The target is the molybdopterin synthase catalytic subunit from unclassified Bacteroidota.

Target sequence: MINKEILIQGSIKQELVSKVIAETNAGSIGAQSIFLGQVRNDILEGKKVLEIDYSAYEEMVKIEIDKIFAHIKSTYDDVQKVYIRHSVGKVKAGEHSLFVFVACGHRRQAFKAVEEIVDLIKEKLPVWKKEILDDGGHVWTEN

Starting minibinder sequence: MTIAEVLREEVGLPKANADEFAERIEEIANGDERLVRSILKRSRMIGELNGDNVEGTVSEVGRFLDFLAEVMQ

Folding the sequences together gives this model.
Amino acid sequence: MINKEILIQGSIKQELVSKVIAETNAGSIGAQSIFLGQVRNDILEGKKVLEIDYSAYEEMVKIEIDKIFAHIKSTYDDVQKVYIRHSVGKVKAGEHSLFVFVACGHRRQAFKAVEEIVDLIKEKLPVWKKEILDDGGHVWTEN
Amino acid sequence: MTIAEVLREEVGLPKANADEFAERIEEIANGDERLVRSILKRSRMIGELNGDNVEGTVSEVGRFLDFLAEVMQ
């Protein structure tokens, strides 16, 4: 089972993560693995990042996420559910901007699939970050 | 390679479009080489998706650059 709408406005809330965990209770599942991407207070050009404003080119996001799902489905025969949310808009330091959830019969593929999904998202999804600094300025970065 | 050369040789754009889009990419990136690489990477992916459909590549890269110009003002 795979969600098709992965973009979400604002930060990823703990309640959403808890809901996906709780809903994933089939007796065939022996492992759930989760990656949470969190915004850091990085120092860029001598200034502290307070938040990131994420922009995504939605047309290509849809194309790339479908490729990722097809690849995971073809590569991992023990993956029973994938759930992905990526923030758009502003996310404060300390909050989460990427949620990747994988449920499998056993732990081996749960670990491998979640890692590969995160790597593919970082490599393939057309997302740009406006890093908002504590002096009111900003820096553009990619994933 | 220059931005225009990448757009012609790796993305598959005609010279006139490549020259125009290179100027737009320079304006968007404003000297940020990492941002240029990011934009060119996505332009290559658009070219790959369109294959020999040159009109499609021109249209879709153009719309992508329109999006970036609006976002990165």

All structures and binding changes described here are computational predictions, not experimental observations.

## Step 1: Positions 46, 64 and 67

I46L/F64Y/F67T — predicted call: far worse than the starting design. Before the change, binder I46 on helix 3 rests against target M60, while F64 and F67 on helix 4 lie against target Y57 and W128, with F67 also reaching target A56. The mutant cannot be placed reliably on the target, so its contacts are unknown. Trading a broad aromatic ring for a small, polar threonine plausibly removes important packing, though either companion mutation could contribute. The starting design remains the current lead.

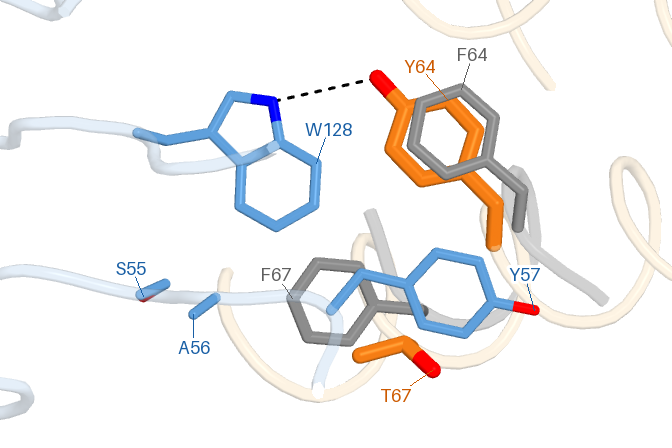
Binder mutations F67T and F64Y beside target A56, Y57 and W128, with old side chains in gray, new ones in orange and target residues in blue. The close-ups each come from a single predicted structure, whose polar contacts are dashed; the text follows the consensus of the predictions, so the two can differ.

## Step 2: Positions 49, 59 and 64

The thing to know about L49N/S59A/F64L is that it strengthens the predicted interaction with the target. On helix 3, binder L49 leans on target I63, whereas the new asparagine hydrogen-bonds to target E64 and K67. An amide can both donate and accept hydrogen bonds, which may suit this oppositely charged pair.

Binder L64 keeps the packing against target Y57 and W128 and adds a backbone hydrogen bond to Y57. Binder position 59 makes no lasting contact as either serine or alanine. The separate contributions are unresolved, and all three mutations pass into the current lead.

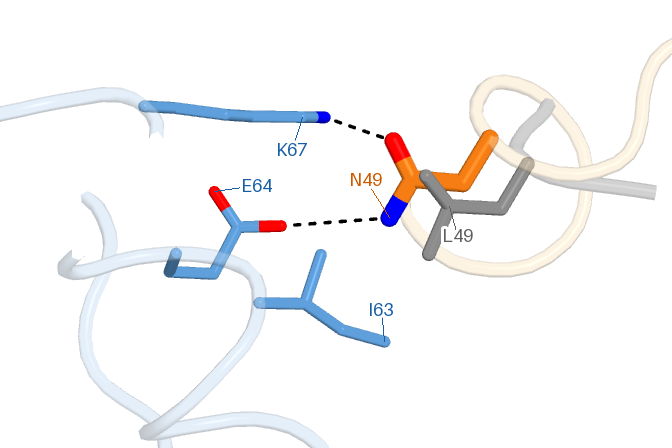
Binder mutation L49N with target I63, E64 and K67.

## Step 3: Positions 42 and 64

Change: R42I/L64R. Expected effect on the binder's hold on the target: much looser. Binder R42, on helix 3, lies across target M60, P126 and W128 and hydrogen-bonds to the target backbone at E123, K124 and L125. An isoleucine side chain has neither that reach nor any polar group. Meanwhile, arginine at binder position 64 would bring a charge to where leucine meets the rings of target Y57 and W128. Either could be costly, but no dependable model of the complex emerges to distinguish them. Both are dropped.

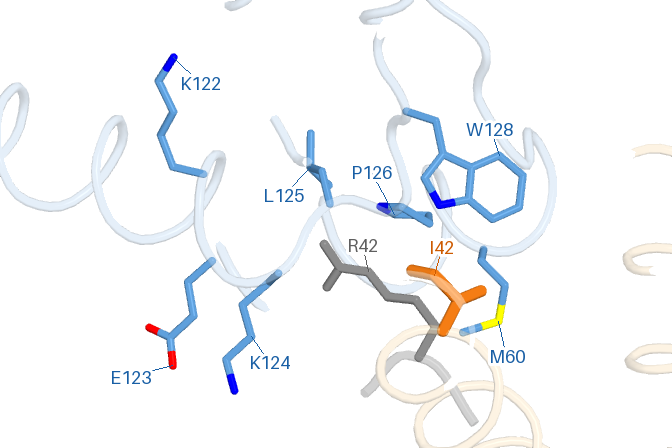
Binder mutation R42I with target M60, the stretch from K122 to P126, and W128.

## Step 4: Positions 38, 46 and 72

For S38N/I46F/M72Y, the computed call is far worse. In the current lead, binder S38 on helix 3 hydrogen-bonds to target W128, binder I46 touches target M60, and binder M72 on helix 4 contacts target W128 and W140. Every replacement is larger than the residue it displaces, so crowding is a reasonable guess. The mutant's position on the target is too uncertain to confirm this, and the current lead stands.

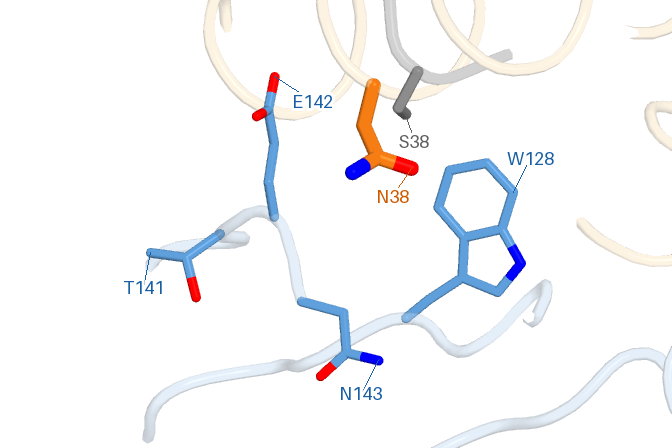
Binder mutation S38N near target W128, T141, E142 and N143.

## Step 5: Positions 20, 42 and 72

The thing to know about E20R/R42Y/M72L is that it leaves the modelled interaction about as strong as before. Binder Y42 keeps the backbone hydrogen bond to target L125, loses those to E123 and K124, and extends its packing to target K124 and L125. Ring contact may therefore compensate for lost polar bonds. Binder L72 still meets target W140 but no longer W128, and binder position 20, on helix 2, stays out of the interface. With no clear gain, these mutations are not kept.

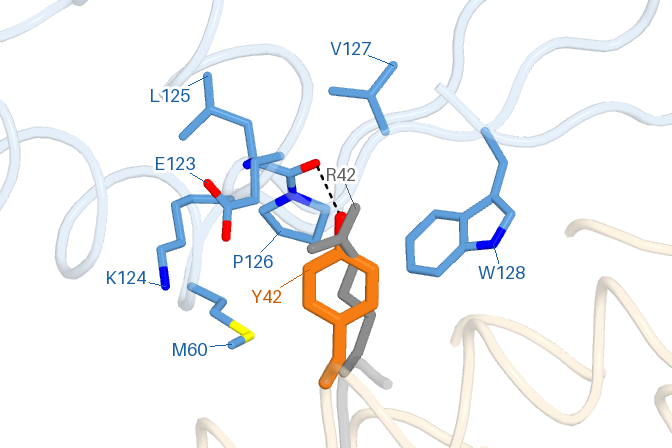
Binder mutation R42Y with target M60 and the segment from E123 to W128.

## Step 6: Positions 34, 35 and 60

Change: R34Y/L35H/E60N. Predicted effect on the binder's hold: looser. On helix 3, binder R34 only grazes the target, whereas Y34 lies along target W140, T141 and E142 and hydrogen-bonds to the backbone there. Binder H35 touches target W140 as leucine does, and E60N removes a negative charge near target E59.

These changes look mostly helpful, and apart from binder S38 losing its packing with target E142, the contacts do not explain the decline. The set is discarded.

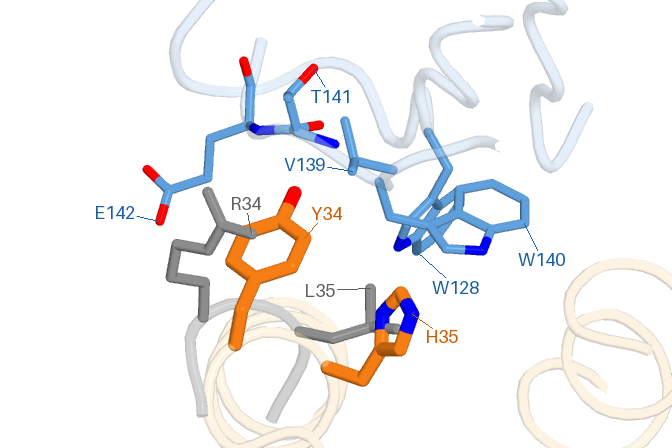
Binder mutations R34Y and L35H beside target W128 and V139 through E142.

## Step 7: Positions 42, 50 and 52

R42H/N50Q/D52S — predicted call: better. Binder H42 stays against target P126 and W128 but gives up arginine's backbone hydrogen bonds and its contact with target M60. A compact ring may fit the proline and tryptophan surfaces at less cost than immobilizing a long, charged side chain. Binder positions 50, on helix 3, and 52, in the following loop, make no persistent target contact before or after, yet could act through the binder's own fold. All three mutations join the current lead.

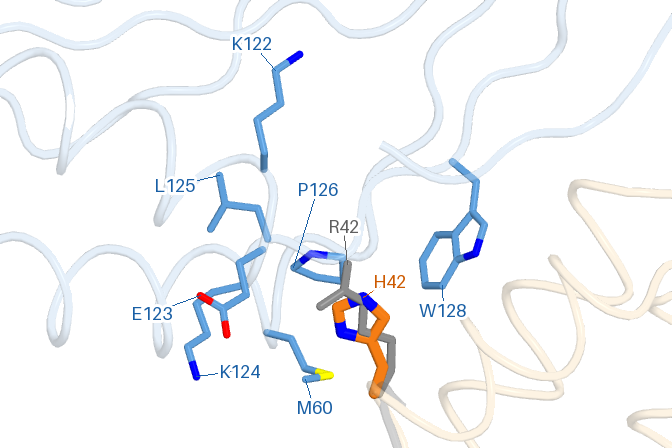
Binder mutation R42H alongside target M60, K122 through P126, and W128.

## Step 8: Positions 38, 49 and 67

The thing to know about S38P/N49V/F67I is that it is predicted to weaken the interaction greatly. No trustworthy bound arrangement is found, so any explanation rests on what is removed. Proline lacks the hydroxyl of binder S38, a hydrogen-bond partner of target W128, and may distort helix 3. Valine cannot reproduce the bonds from binder N49 to target E64 and K67. Isoleucine lacks the flat face that binder F67 presents to target S55, A56, Y57 and W128. None is carried forward.

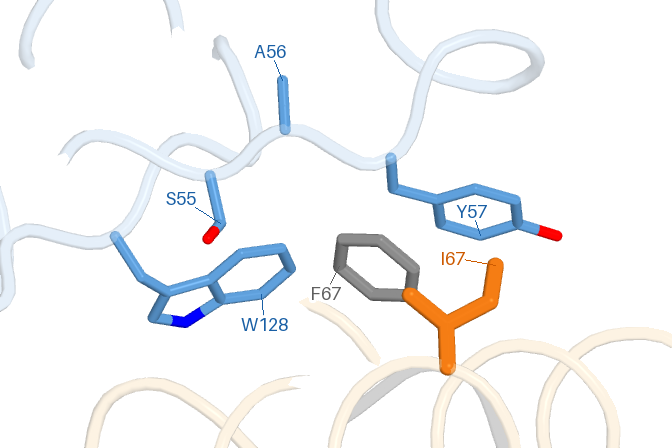
Binder mutation F67I with target S55, A56, Y57 and W128.

## Step 9: Positions 34, 42 and 71

Change: R34A/H42N/V71E. Computed effect on the binder's hold: looser. Binder V71, on helix 4, sits against target S55 and W140; glutamate gains a hydrogen bond to the serine but loses the tryptophan. Binder N42 still meets target P126 and W128 and adds M60, while binder position 34 remains marginal.

Nearby, binder L64 parts from target W128 and binder F67 from target S55. The pattern suggests that helix 4 is less well seated, a loss the new polar bond may not repay. The current lead is unchanged.

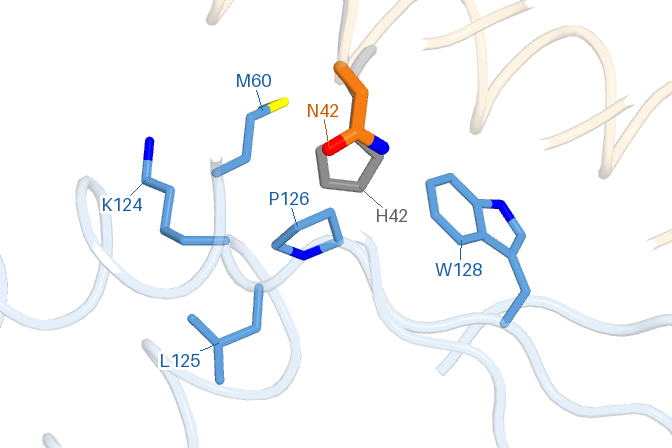
Binder mutation H42N near target M60, K124, L125, P126 and W128.

## Step 10: Positions 63, 71 and 72

For R63K/V71I/M72F, the predicted call is worse. On helix 4, binder K63 preserves arginine's salt bridge to target E59, and binder F72 preserves methionine's contacts with target W128 and W140. Yet binder I71, although larger than valine, only skims target S55 and W140. Binder L35, L64 and F67 also lose contact with target W140, W128 and S55, respectively. These chemically conservative mutations appear to disturb the fit through their shape, and they are set aside.

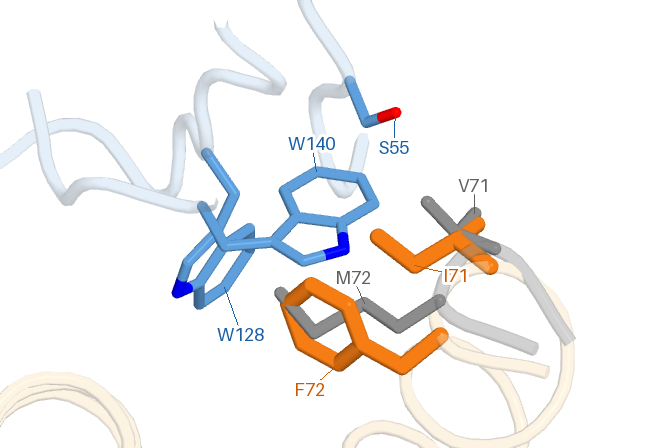
Binder mutations M72F and V71I with target S55, W128 and W140.

## Step 11: Positions 35, 41 and 68

The thing to know about L35I/K41N/L68M is that it sharply weakens the computed interaction. Binder K41, on helix 3, hydrogen-bonds to the backbone of target E123, while the shorter asparagine finds no stable partner. Binder I35 and M68 retain their predecessors' contacts with target W140 and W128, respectively, but binder L64 and M72 both come away from W128. Lost polar reach and poorer packing around that tryptophan may share the blame. The current lead is retained.

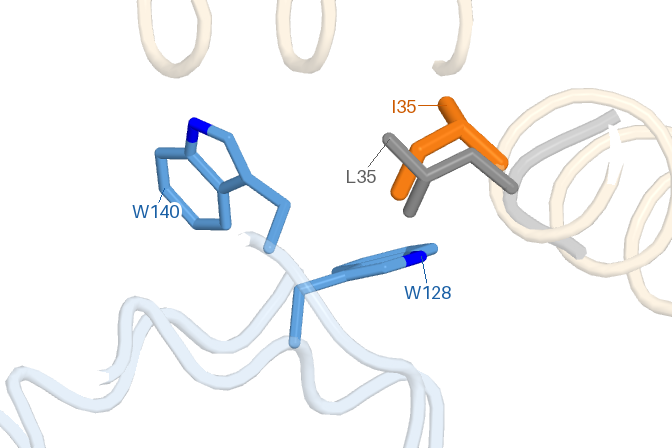
Binder mutation L35I beside target W128 and W140.

## Step 12: Positions 42, 59 and 72

Change: H42R/A59E/M72F. Modelled effect on the binder's hold: much looser. Restoring binder R42 recovers contact with target M60 and hydrogen bonds to the backbone of target E123 and L125. Binder F72 still meets target W128 and W140, and the new glutamate has no regular target partner. The visible loss is between binder L64 and target W128, which hardly explains so large a decline. Recovering hydrogen bonds evidently does not guarantee a better prediction, and the mutations are dropped.

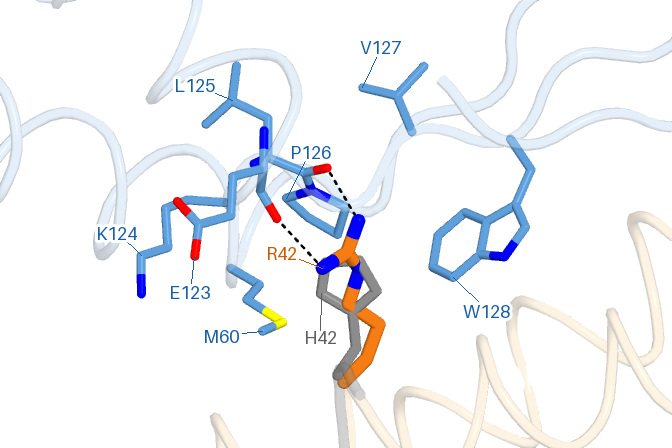
Binder mutation H42R with target M60 and E123 through W128.

## Step 13: Positions 42, 64 and 72

H42F/L64M/M72F — predicted call: no clear difference. Binder F42 spreads beyond histidine's contacts with target P126 and W128 to reach M60, K124 and L125. Binder M64 keeps target Y57 but loses W128, while binder F72 maintains contact with both target tryptophans. A hydrogen bond also appears between binder E60 and target Y57. Gains and losses may roughly cancel, and the current lead stays in place.

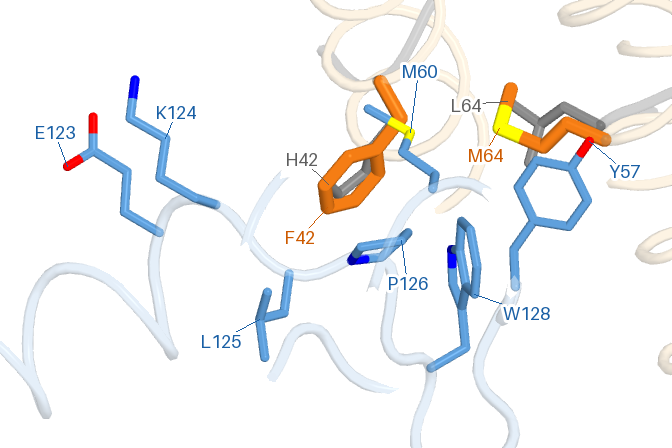
Binder mutations H42F and L64M near target Y57, M60, E123 through P126, and W128.

## Step 14: Positions 43 and 45

The thing to know about S43L/M45I is that it is expected to strengthen the interaction. Both sites are on helix 3. Binder I45 keeps methionine's packing against target M60 and K124 but drops target E64, and binder position 43 has no sustained target contact in either form.

Their neighbours also respond: binder K41 gains a salt bridge to target E142 and binder H42 gains contact with target L125, although binder L35 leaves target W140. Leucine favors helices more than serine does, and isoleucine is less flexible than methionine, so the pair may steady this part of the binding face. Both enter the current lead.

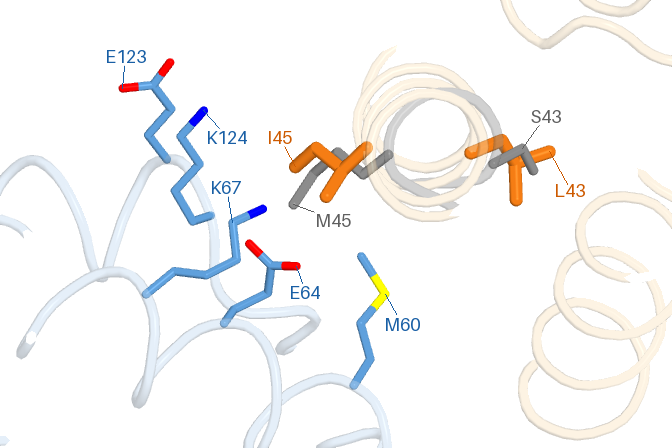
Binder mutations M45I and S43L with target M60, E64, K67, E123 and K124.

## Step 15: Positions 63 and 64

Change: R63I/L64A. Predicted effect on the binder's hold: far looser. Isoleucine at binder position 63 touches target Y57 but forfeits the salt bridge to target E59. Alanine at binder position 64 also touches Y57, but falls short of target W128, which leucine reaches. Helix 4 thus loses a charge pair and hydrophobic coverage at adjacent positions, and either loss or both could account for the result. Neither mutation is kept.

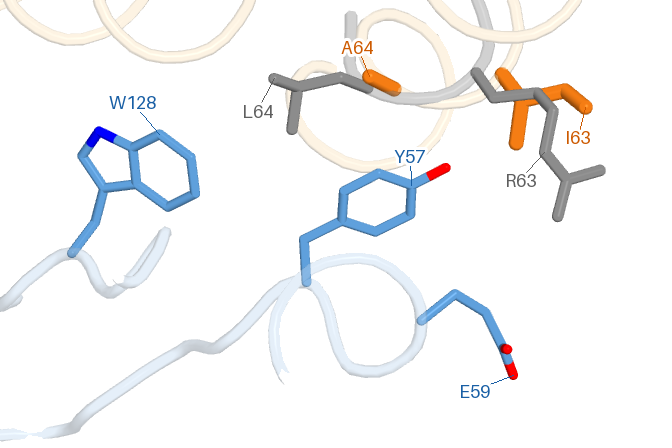
Binder mutations L64A and R63I beside target Y57, E59 and W128.

## Step 16: Positions 49 and 71

For N49K/V71A, the computed call is worse. Binder K49 lies against target I63, as the original leucine does, and the asparagine's hydrogen bonds to target E64 and K67 disappear. A charged lysine side chain cannot accept a hydrogen bond and may be repelled by target K67. Binder A71 only brushes target W140, where valine packs. Binder H42 picks up target M60, apparently too little to compensate, and the current lead stands.

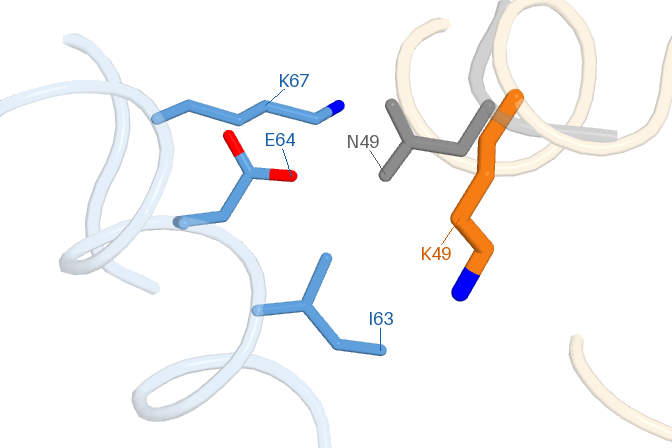
Binder mutation N49K with target I63, E64 and K67.

## Step 17: Positions 42, 64 and 72 again

The thing to know about H42F/L64M/M72F, now made with S43L/M45I in place, is that it weakens the predicted interaction. Binder M64 and F72 keep the same target partners as the residues they replace. Binder H42 already covers target K124, L125, P126 and W128, so phenylalanine adds only target M60 and may have less to offer than in step 13. The contacts do not show why the result is a net loss, but the comparison shows that the same mutations can fare differently in different backgrounds. They are again left out.

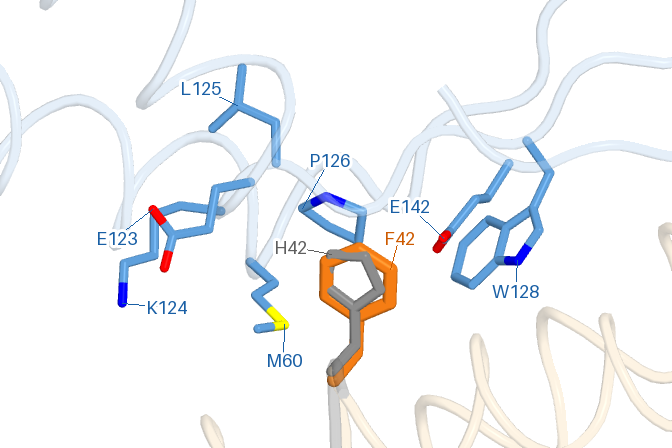
Binder mutation H42F near target M60, E123 through P126, W128 and E142.

## Step 18: Positions 38, 42 and 60

Change: S38R/H42Y/E60K. Expected effect on the binder's hold: looser. Binder R38 hydrogen-bonds to the backbone of target V127 and lies against target W128, E142 and N143. Binder Y42 bonds to the backbone of target L125 and exchanges target K124 for M60, while binder K60 forms a salt bridge with target E59.

Against these gains, the hydrogen bond from binder S38 to target W128 is lost, as is the salt bridge from binder K41 to target E142. The displaced interactions may be worth more than the new ones, and the mutations are not adopted.

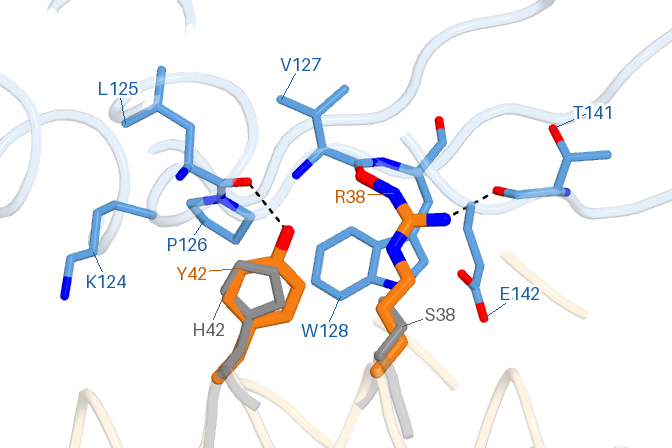
Binder mutations H42Y and S38R with target K124 through W128, T141 and E142.

## The final design

The best design overall is the lead from step 14, which combines R42H/S43L/M45I/L49N/N50Q/D52S/S59A/F64L. It is predicted to bind far better than the starting design, and its interface is modelled with confidence.

Final sequence: MTIAEVLREEVGLPKANADEFAERIEEIANGDERLVRSILKHLRIIGENQGSNVEGTVAEVGRLLDFLAEVMQ

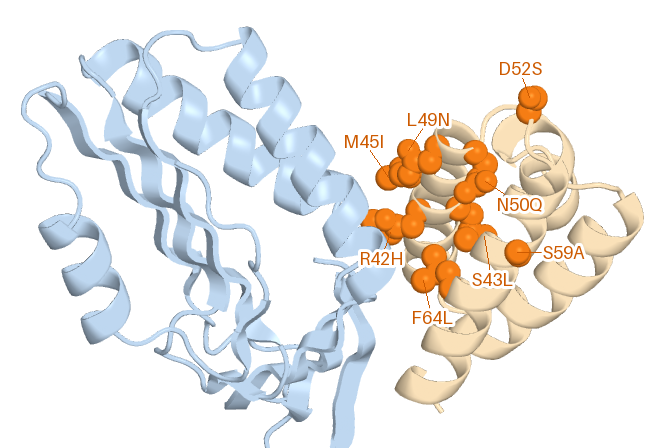
The whole final complex, with the target in pale blue, the binder in pale orange and the side chains that differ from the start as orange spheres.

## What this target asks of a binder

The predictions favor a hydrophobic face on helix 4 against target Y57, W128 and W140. It comprises binder leucines at 64 and 68, phenylalanine at 67, a compact valine at 71 and a flexible methionine at 72. On helix 3, they favor a small ring, H42, against target P126 and W128, with aliphatic binder I45 and I46 on target M60.

Around this core, the favored polar side chains each have specific partners. Binder S38 hydrogen-bonds to target W128, and the amide of binder N49 joins target E64 and K67. Long, positive side chains link binder K41 to target E142 and the E123 backbone, and binder R63 to target E59.

Because the mutations come in groups, preferences at single positions remain inferences. With that caution, the predictions argue against shrinking or charging the hydrophobic face of helix 4, replacing the small serine at binder position 38, or giving up the polar links at binder positions 41, 49 and 63. They favor keeping target W128 closely packed over adding contacts at the rim of the interface.